Client: The target is a DUF35 domain-containing protein from the Asgard group: MVDITNLKYYTKDYLEGIDNKIFYGAKCNKCGNVMVPAKVLCTKPGCQSADIELIELKPEGKIAAFTCIGVGTTPFVERGYSIRNPYCVAIVQLDNGEMLSGQLLGDKESKITYDENQDPLIDGKPIKVGSEVMGDYDEYMEKLEGRRHGPDERKRCRLVFRLK

The starting minibinder is: DDAEEARYFRRELREFARHYAVRKTALDDNAKPLARRIAERLNPPEAGARFSDRDLRDVAAYYAIYAAFDPEFFLF

Predicted starting complex, target first:
Amino acid sequence: MVDITNLKYYTKDYLEGIDNKIFYGAKCNKCGNVMVPAKVLCTKPGCQSADIELIELKPEGKIAAFTCIGVGTTPFVERGYSIRNPYCVAIVQLDNGEMLSGQLLGDKESKITYDENQDPLIDGKPIKVGSEVMGDYDEYMEKLEGRRHGPDERKRCRLVFRLK
Amino acid sequence: DDAEEARYFRRELREFARHYAVRKTALDDNAKPLARRIAERLNPPEAGARFSDRDLRDVAAYYAIYAAFDPEFFLF
């Protein structure tokens, strides 16, 4: 029986991977099931094996859902997003069936516009359910609140998705 | 009261979308089970919740906004 208190360890490995621009998942060595993020037990019904191997994956897939946002949370406002400079976030279904979220970026300035049907474009390319995307890594500085010693911030990465 | 909690939940989702000025949301049918699982975690099954397609789109918008900078927001 896998210790439930260890579930966060695979989440930590995933996040450290992203910080190093590596997209980790896990493979069940009993049944071949692929999981993102990694889990301590195989999620395939009827398996429940704890024989799980951390593997590197390519973050590729298709948009399963998207939302275009005019007033962002604080990190987006600090990056200059607003009603006049909106952004879109997608739920991406990866090639292995797993789903993740991330901000949609384009191949230029990632400028969101809307056509006459109020459908969004990014850098002139339509954003649609089924659009193909490739993952990329967006570096940012995370502020370290309440620290007495050491740096005020650290470099982090987040996973984003670019329209192909 | 399960019905009252469901009504409150839907109101919160719609107010959330207005606060962030959500302009367009699209949700593929194959992603609706995911949106349902997220909705059920936000409003547990004892609430007797039945989610319309609009509810599921609003949940997907909530998830997208909330998850964009929360690296531990993996519910699946």

Consultant: All structures and binding effects here are predicted, not measured, and may be mistaken.

Client: The first step puts arginine in place of the binder's Ala26, a loop residue that packs on target Phe66 and pairs backbones with it. Which way does that push binding?

Consultant: Upward, as modelled, so this becomes the parent sequence. Arginine keeps both contacts and adds a salt bridge to target Asp119, which probably explains the gain.

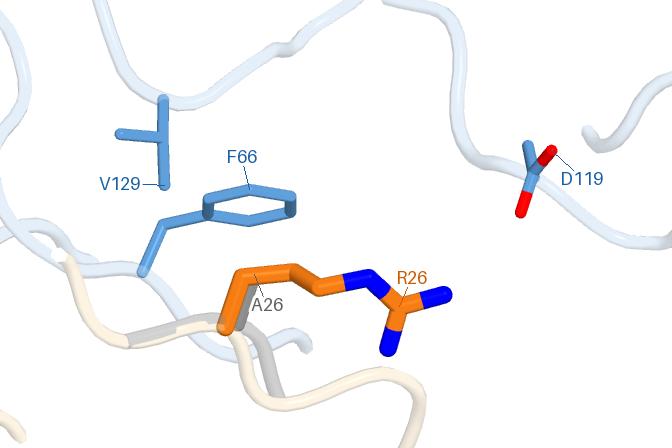
Arginine in place of Ala26 near target Phe66 and Asp119, with old side chain gray, new orange and target residues blue. Each close-up shows one of several predicted models, with close polar atoms joined by dashes; the description keeps to bonds found in a majority of the models.

Client: Helix 2's Asn30 grazes target Gln93 and Met99, and Leu34 rests on Met99. Do tyrosine in place of Asn30 and lysine in place of Leu34 reduce affinity?

Consultant: Yes, predicted affinity falls sharply, and no reliable pose emerges. Bulk at 30 or charge against greasy methionine could be responsible.

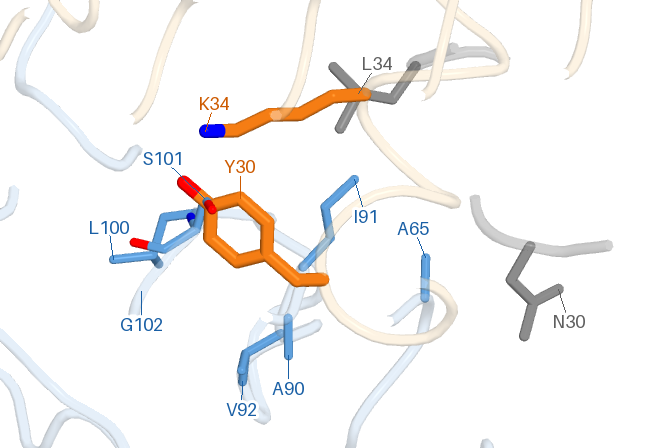
Tyrosine at 30 and lysine at 34, overlaid on the parent pose near target Ile91 and Leu100.

Client: Loop residue Val22 skims target Thr67 and Cys68. Does phenylalanine in place of Val22 make a better binder?

Consultant: No, it is predicted far worse. The model cannot place the binder confidently, leaving the cause unclear.

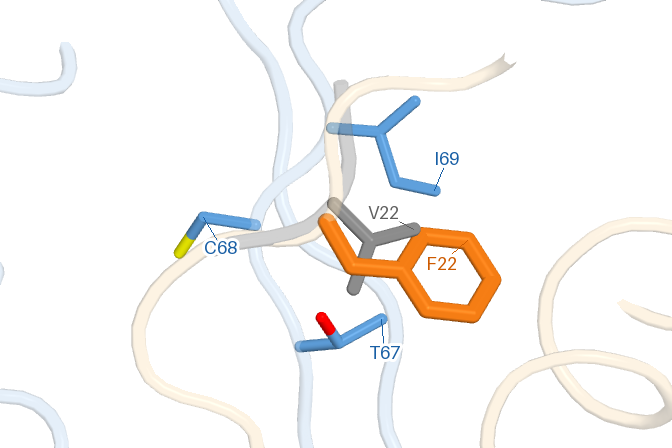
Phenylalanine at 22 near target Thr67, Cys68 and Ile69.

Client: The loop's Asp28 pairs backbones with target Ala64 and touches Val129. Is the target held less tightly with asparagine in place of Asp28?

Consultant: Yes, less tightly in the prediction. The charge goes but the contacts stay, so they offer no explanation.

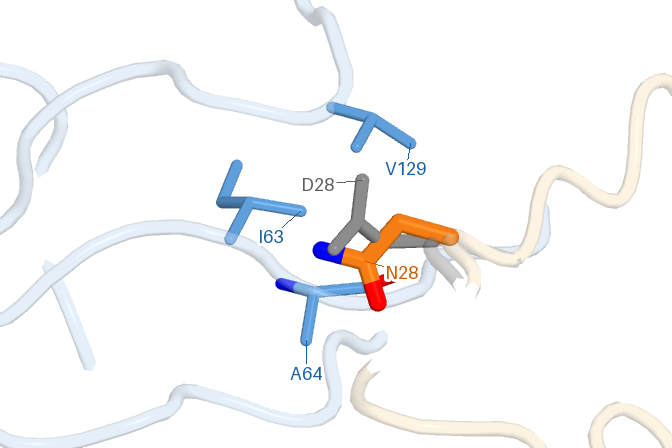
Asparagine at 28 near target Ala64 and Val129.

Client: Loop residue Lys24 bonds to target Gln118 and Asp119, while helix 3's Ala64 meets target Val89 and Ser101. Are leucine in place of Lys24 and isoleucine in place of Ala64 a gain or a loss?

Consultant: A large predicted loss, with no dependable pose. Leucine cannot form lysine's salt bridge, and beta-branched isoleucine may suit the helix poorly; either could matter.

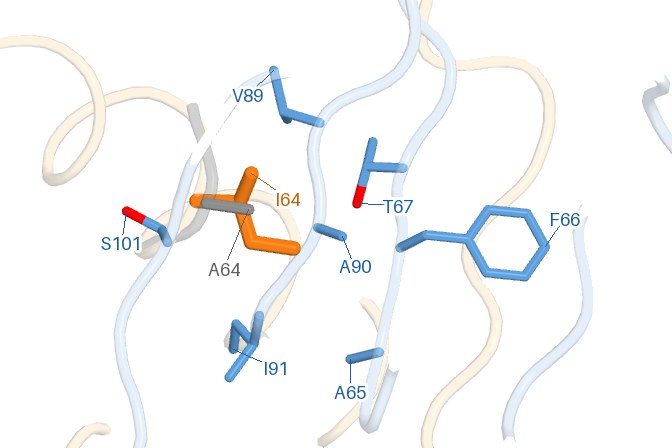
Isoleucine at 64 near target Val89 and Ile91.

Client: Helix 1's Tyr20 lies against target Val71, Gly72 and Thr73. Does binding get worse or better with histidine in place of Tyr20?

Consultant: Better, by prediction, and it carries forward. Histidine gives up that packing, keeps the backbone bonds to target Gly70 and Val71, and hydrogen-bonds to Val71's backbone itself. A smaller polar ring may suit this loop.

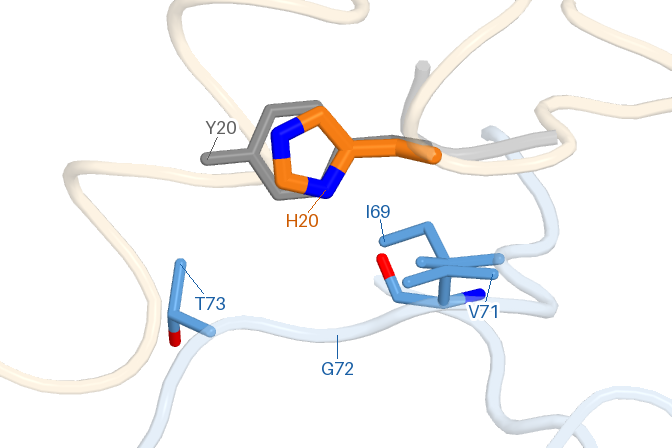
Histidine at 20 near target Val71, Gly72 and Thr73.

Client: Helix 3's Phe69 touches target Pro75, Phe76, Arg79, Tyr140 and Arg158. Where does leucine in place of Phe69 send binding?

Consultant: Downward, the model says. Leucine reaches only Thr73 and Pro75, apparently surrendering surface with no polar bond in return.

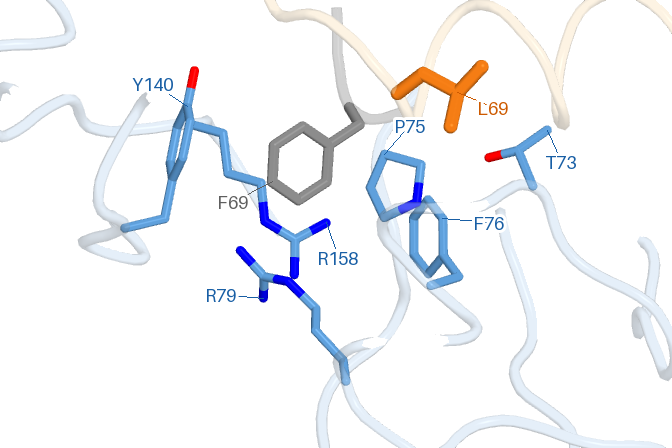
Leucine at 69 near target Thr73, Pro75 and Phe76.

Client: Ala60, also in helix 3, brushes target Ile91. Does glutamine in place of Ala60 lower affinity?

Consultant: Yes, computed affinity drops steeply, and no convincing pose remains. There may be no room for a long polar side chain.

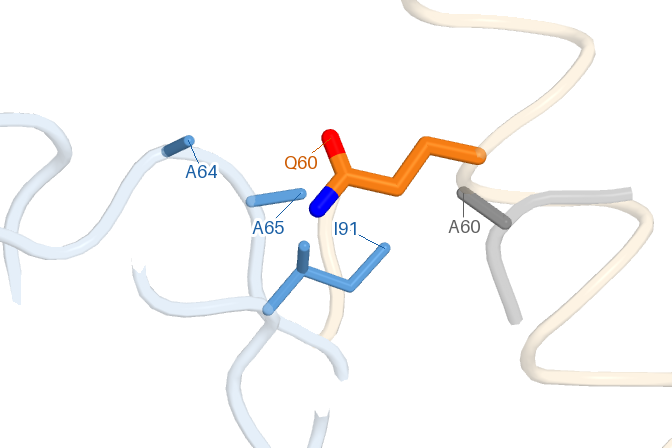
Glutamine at 60, overlaid on the parent pose near target Ala65 and Ile91.

Client: Next come isoleucine in place of Lys24, histidine in place of Arg26 and methionine in place of Leu75. These loop residues respectively touch target Gln118 and Pro120; Phe66 and Asp119; and Thr11, Tyr14 and Pro37. Is this the better binder?

Consultant: No, it is predicted worse. Isoleucine gains contact with Phe66 and Cys68 but loses the Gln118 bond, histidine loses the Asp119 salt bridge, and methionine leaves Thr11. The lost polar bonds may matter, though no swap is isolated.

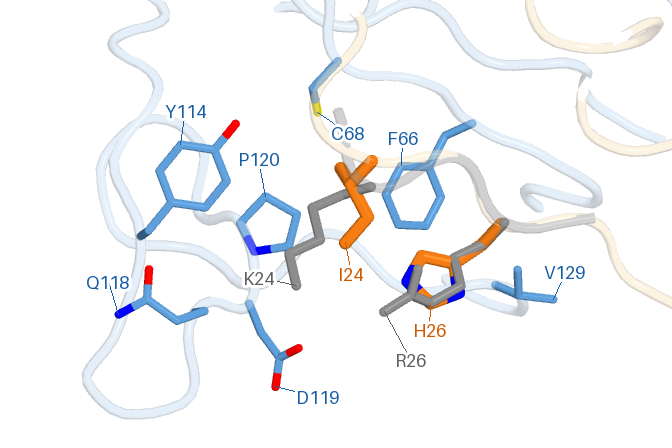
Isoleucine at 24 and histidine at 26 near target Phe66, Gln118 and Asp119.

Client: In helix 3, Ala67 just reaches target Ser101, and Phe69 covers the patch around target Phe76. Do serine in place of Ala67 and glutamate in place of Phe69 loosen the grip?

Consultant: No, the modelled grip tightens, and both swaps stay. Serine hydrogen-bonds to Ser101, and glutamate to target Thr73 while still touching Pro75 and Phe76. Together these bonds plausibly outweigh the lost ring.

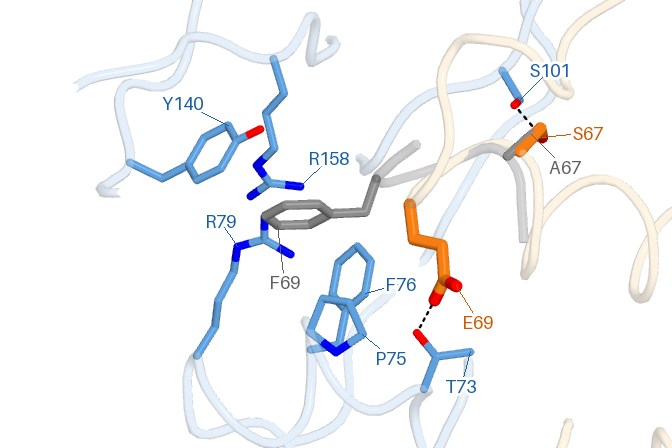
Serine at 67 and glutamate at 69 near target Ser101 and Thr73.

Client: Loop residue Pro71 leans on target Leu15. Is glutamate in place of Pro71 a gain or a loss?

Consultant: A predicted wash, so the parent sequence stands. A new salt bridge to target Arg156 may be cancelled by repulsion from target Glu142.

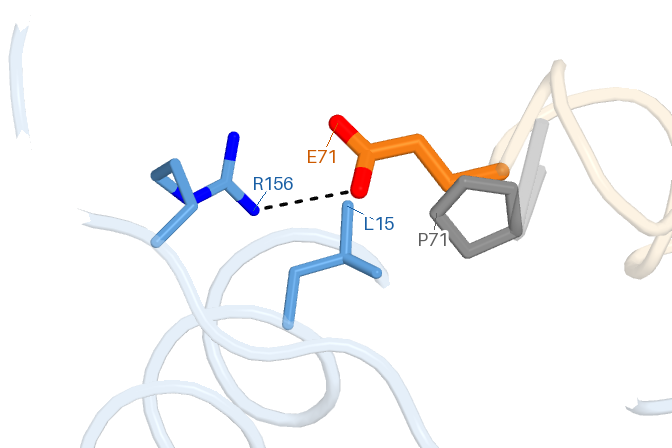
Glutamate at 71 near target Leu15 and Arg156.

Client: Val22 skims target Thr67 and Cys68, and loop residue Phe74 sits on target Tyr14 and Pro37. Are tyrosine in place of Val22 and isoleucine in place of Phe74 worse or better?

Consultant: Worse, in the model. Tyrosine packs on target Thr67 and Ile69, but isoleucine loses both partners and only grazes Leu7. That loss may contribute, though the swaps cannot be separated.

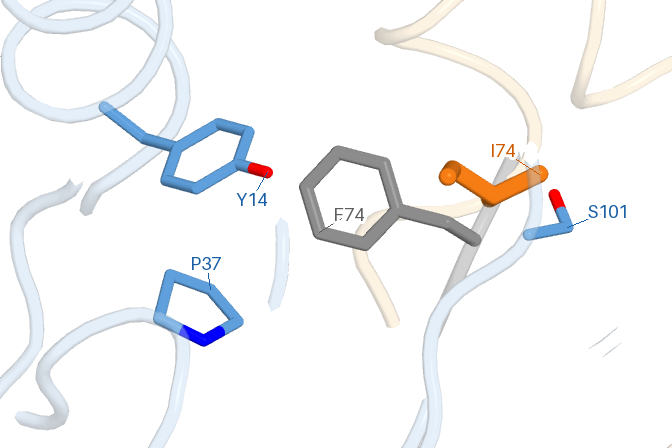
Isoleucine at 74 near target Tyr14 and Pro37.

Client: The binder's Ala64 rests on target Val89. Which way does tryptophan in place of Ala64 push binding?

Consultant: Far downward, as computed. Tryptophan touches much of the target's sheet, including Phe66 and Ile91, but the binder's Ala61, Tyr63 and Ala68 lose contacts. The ring probably props the helix away.

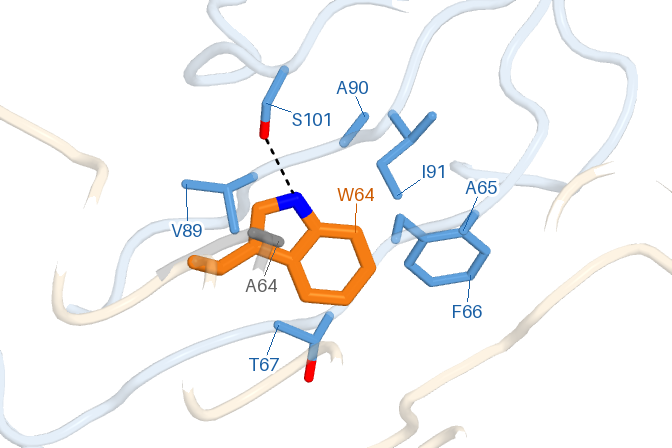
Tryptophan at 64 near target Phe66, Val89 and Ile91.

Client: Helix 3's Ala68 touches target Phe76 and Val89. Does glutamine in place of Ala68 reduce affinity?

Consultant: No, predicted affinity rises, giving a new parent sequence. Glutamine keeps both contacts, reaches target Gly102 and hydrogen-bonds to Ser101. That seems to outweigh the binder's Phe74 leaving Tyr14 and Pro37.

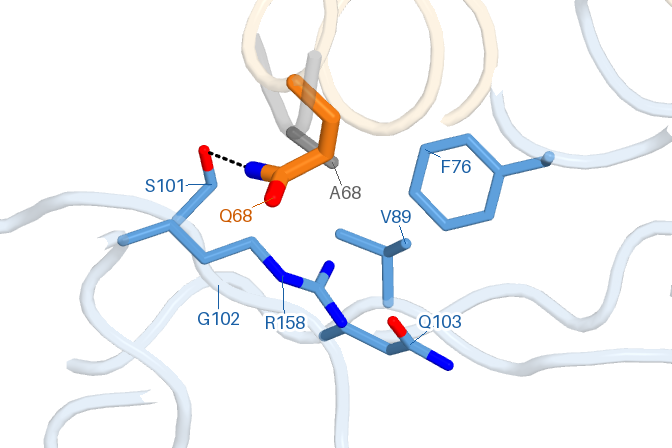
Glutamine at 68 near target Phe76, Val89 and Ser101.

Client: In that helix, Tyr63 packs on target Ile91 and Ser101. Does glutamine in place of Tyr63 bind better?

Consultant: No, it is predicted worse. Glutamine hardly reaches either, and the binder's Gln68 loses its Ser101 bond. The ring likely helps seat the helix.

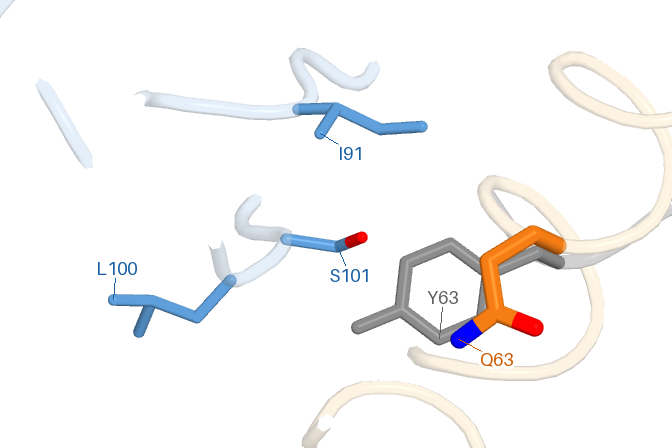
Glutamine at 63 near target Ile91 and Ser101.

Client: Now take asparagine in place of Asp28, tyrosine in place of Leu34 and leucine in place of Ala64. The old residues touch target Ala64 and Val129; Met99; and Val89, respectively. Is the target bound less tightly?

Consultant: No, more tightly by prediction, and all three stay. Tyrosine adds target Ile91, while leucine spreads over Phe66, Thr67, Val89, Ala90 and Ile91. Asparagine keeps the same contacts and fared worse alone, so the extra packing probably helps, though neither of the other swaps can take sole credit.

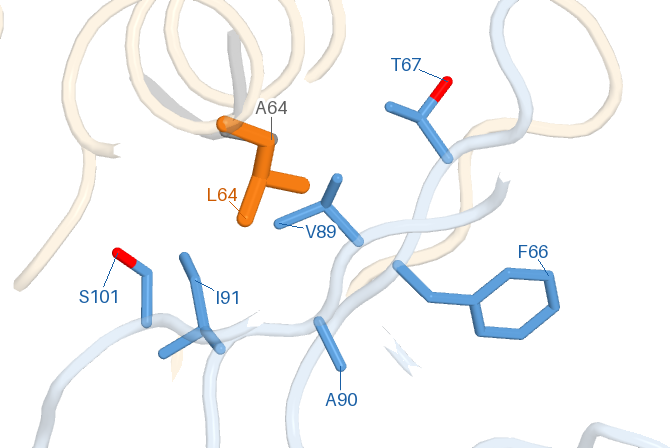
Leucine at 64 near target Phe66, Val89 and Ile91.

Client: Which design is best overall?

Consultant: That last one, predicted to bind far better than the start: DDAEEARYFRRELREFARHHAVRKTRLNDNAKPYARRIAERLNPPEAGARFSDRDLRDVAAYYLIYSQEDPEFFLF

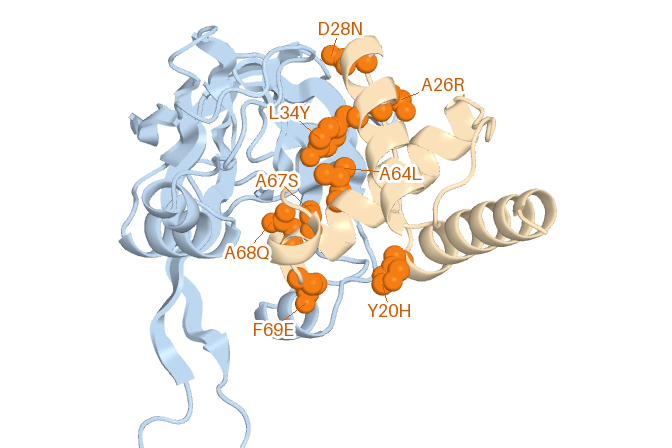
The final complex, target pale blue and binder pale orange, with changed side chains as orange spheres.

Client: What does this target want from a binder?

Consultant: The predictions favor backbone pairing from binder positions 20 to 28 along the target's Ala64 to Val71, with histidine at 20 and positive side chains at 24 and 26 beside target Asp119. Over target Val89, Ile91 and Met99, they favor keeping Tyr63 and, as a tested combination, Tyr34 and Leu64 with Asn28. Toward target Ser101 and Thr73, they favor hydrogen-bonding side chains: Gln68, and Ser67 together with Glu69.

They disfavor glutamine at 60 or 63, tryptophan at 64, phenylalanine at 22 and leucine at 69. Added contacts seem to pay only when the rest of the binder stays seated.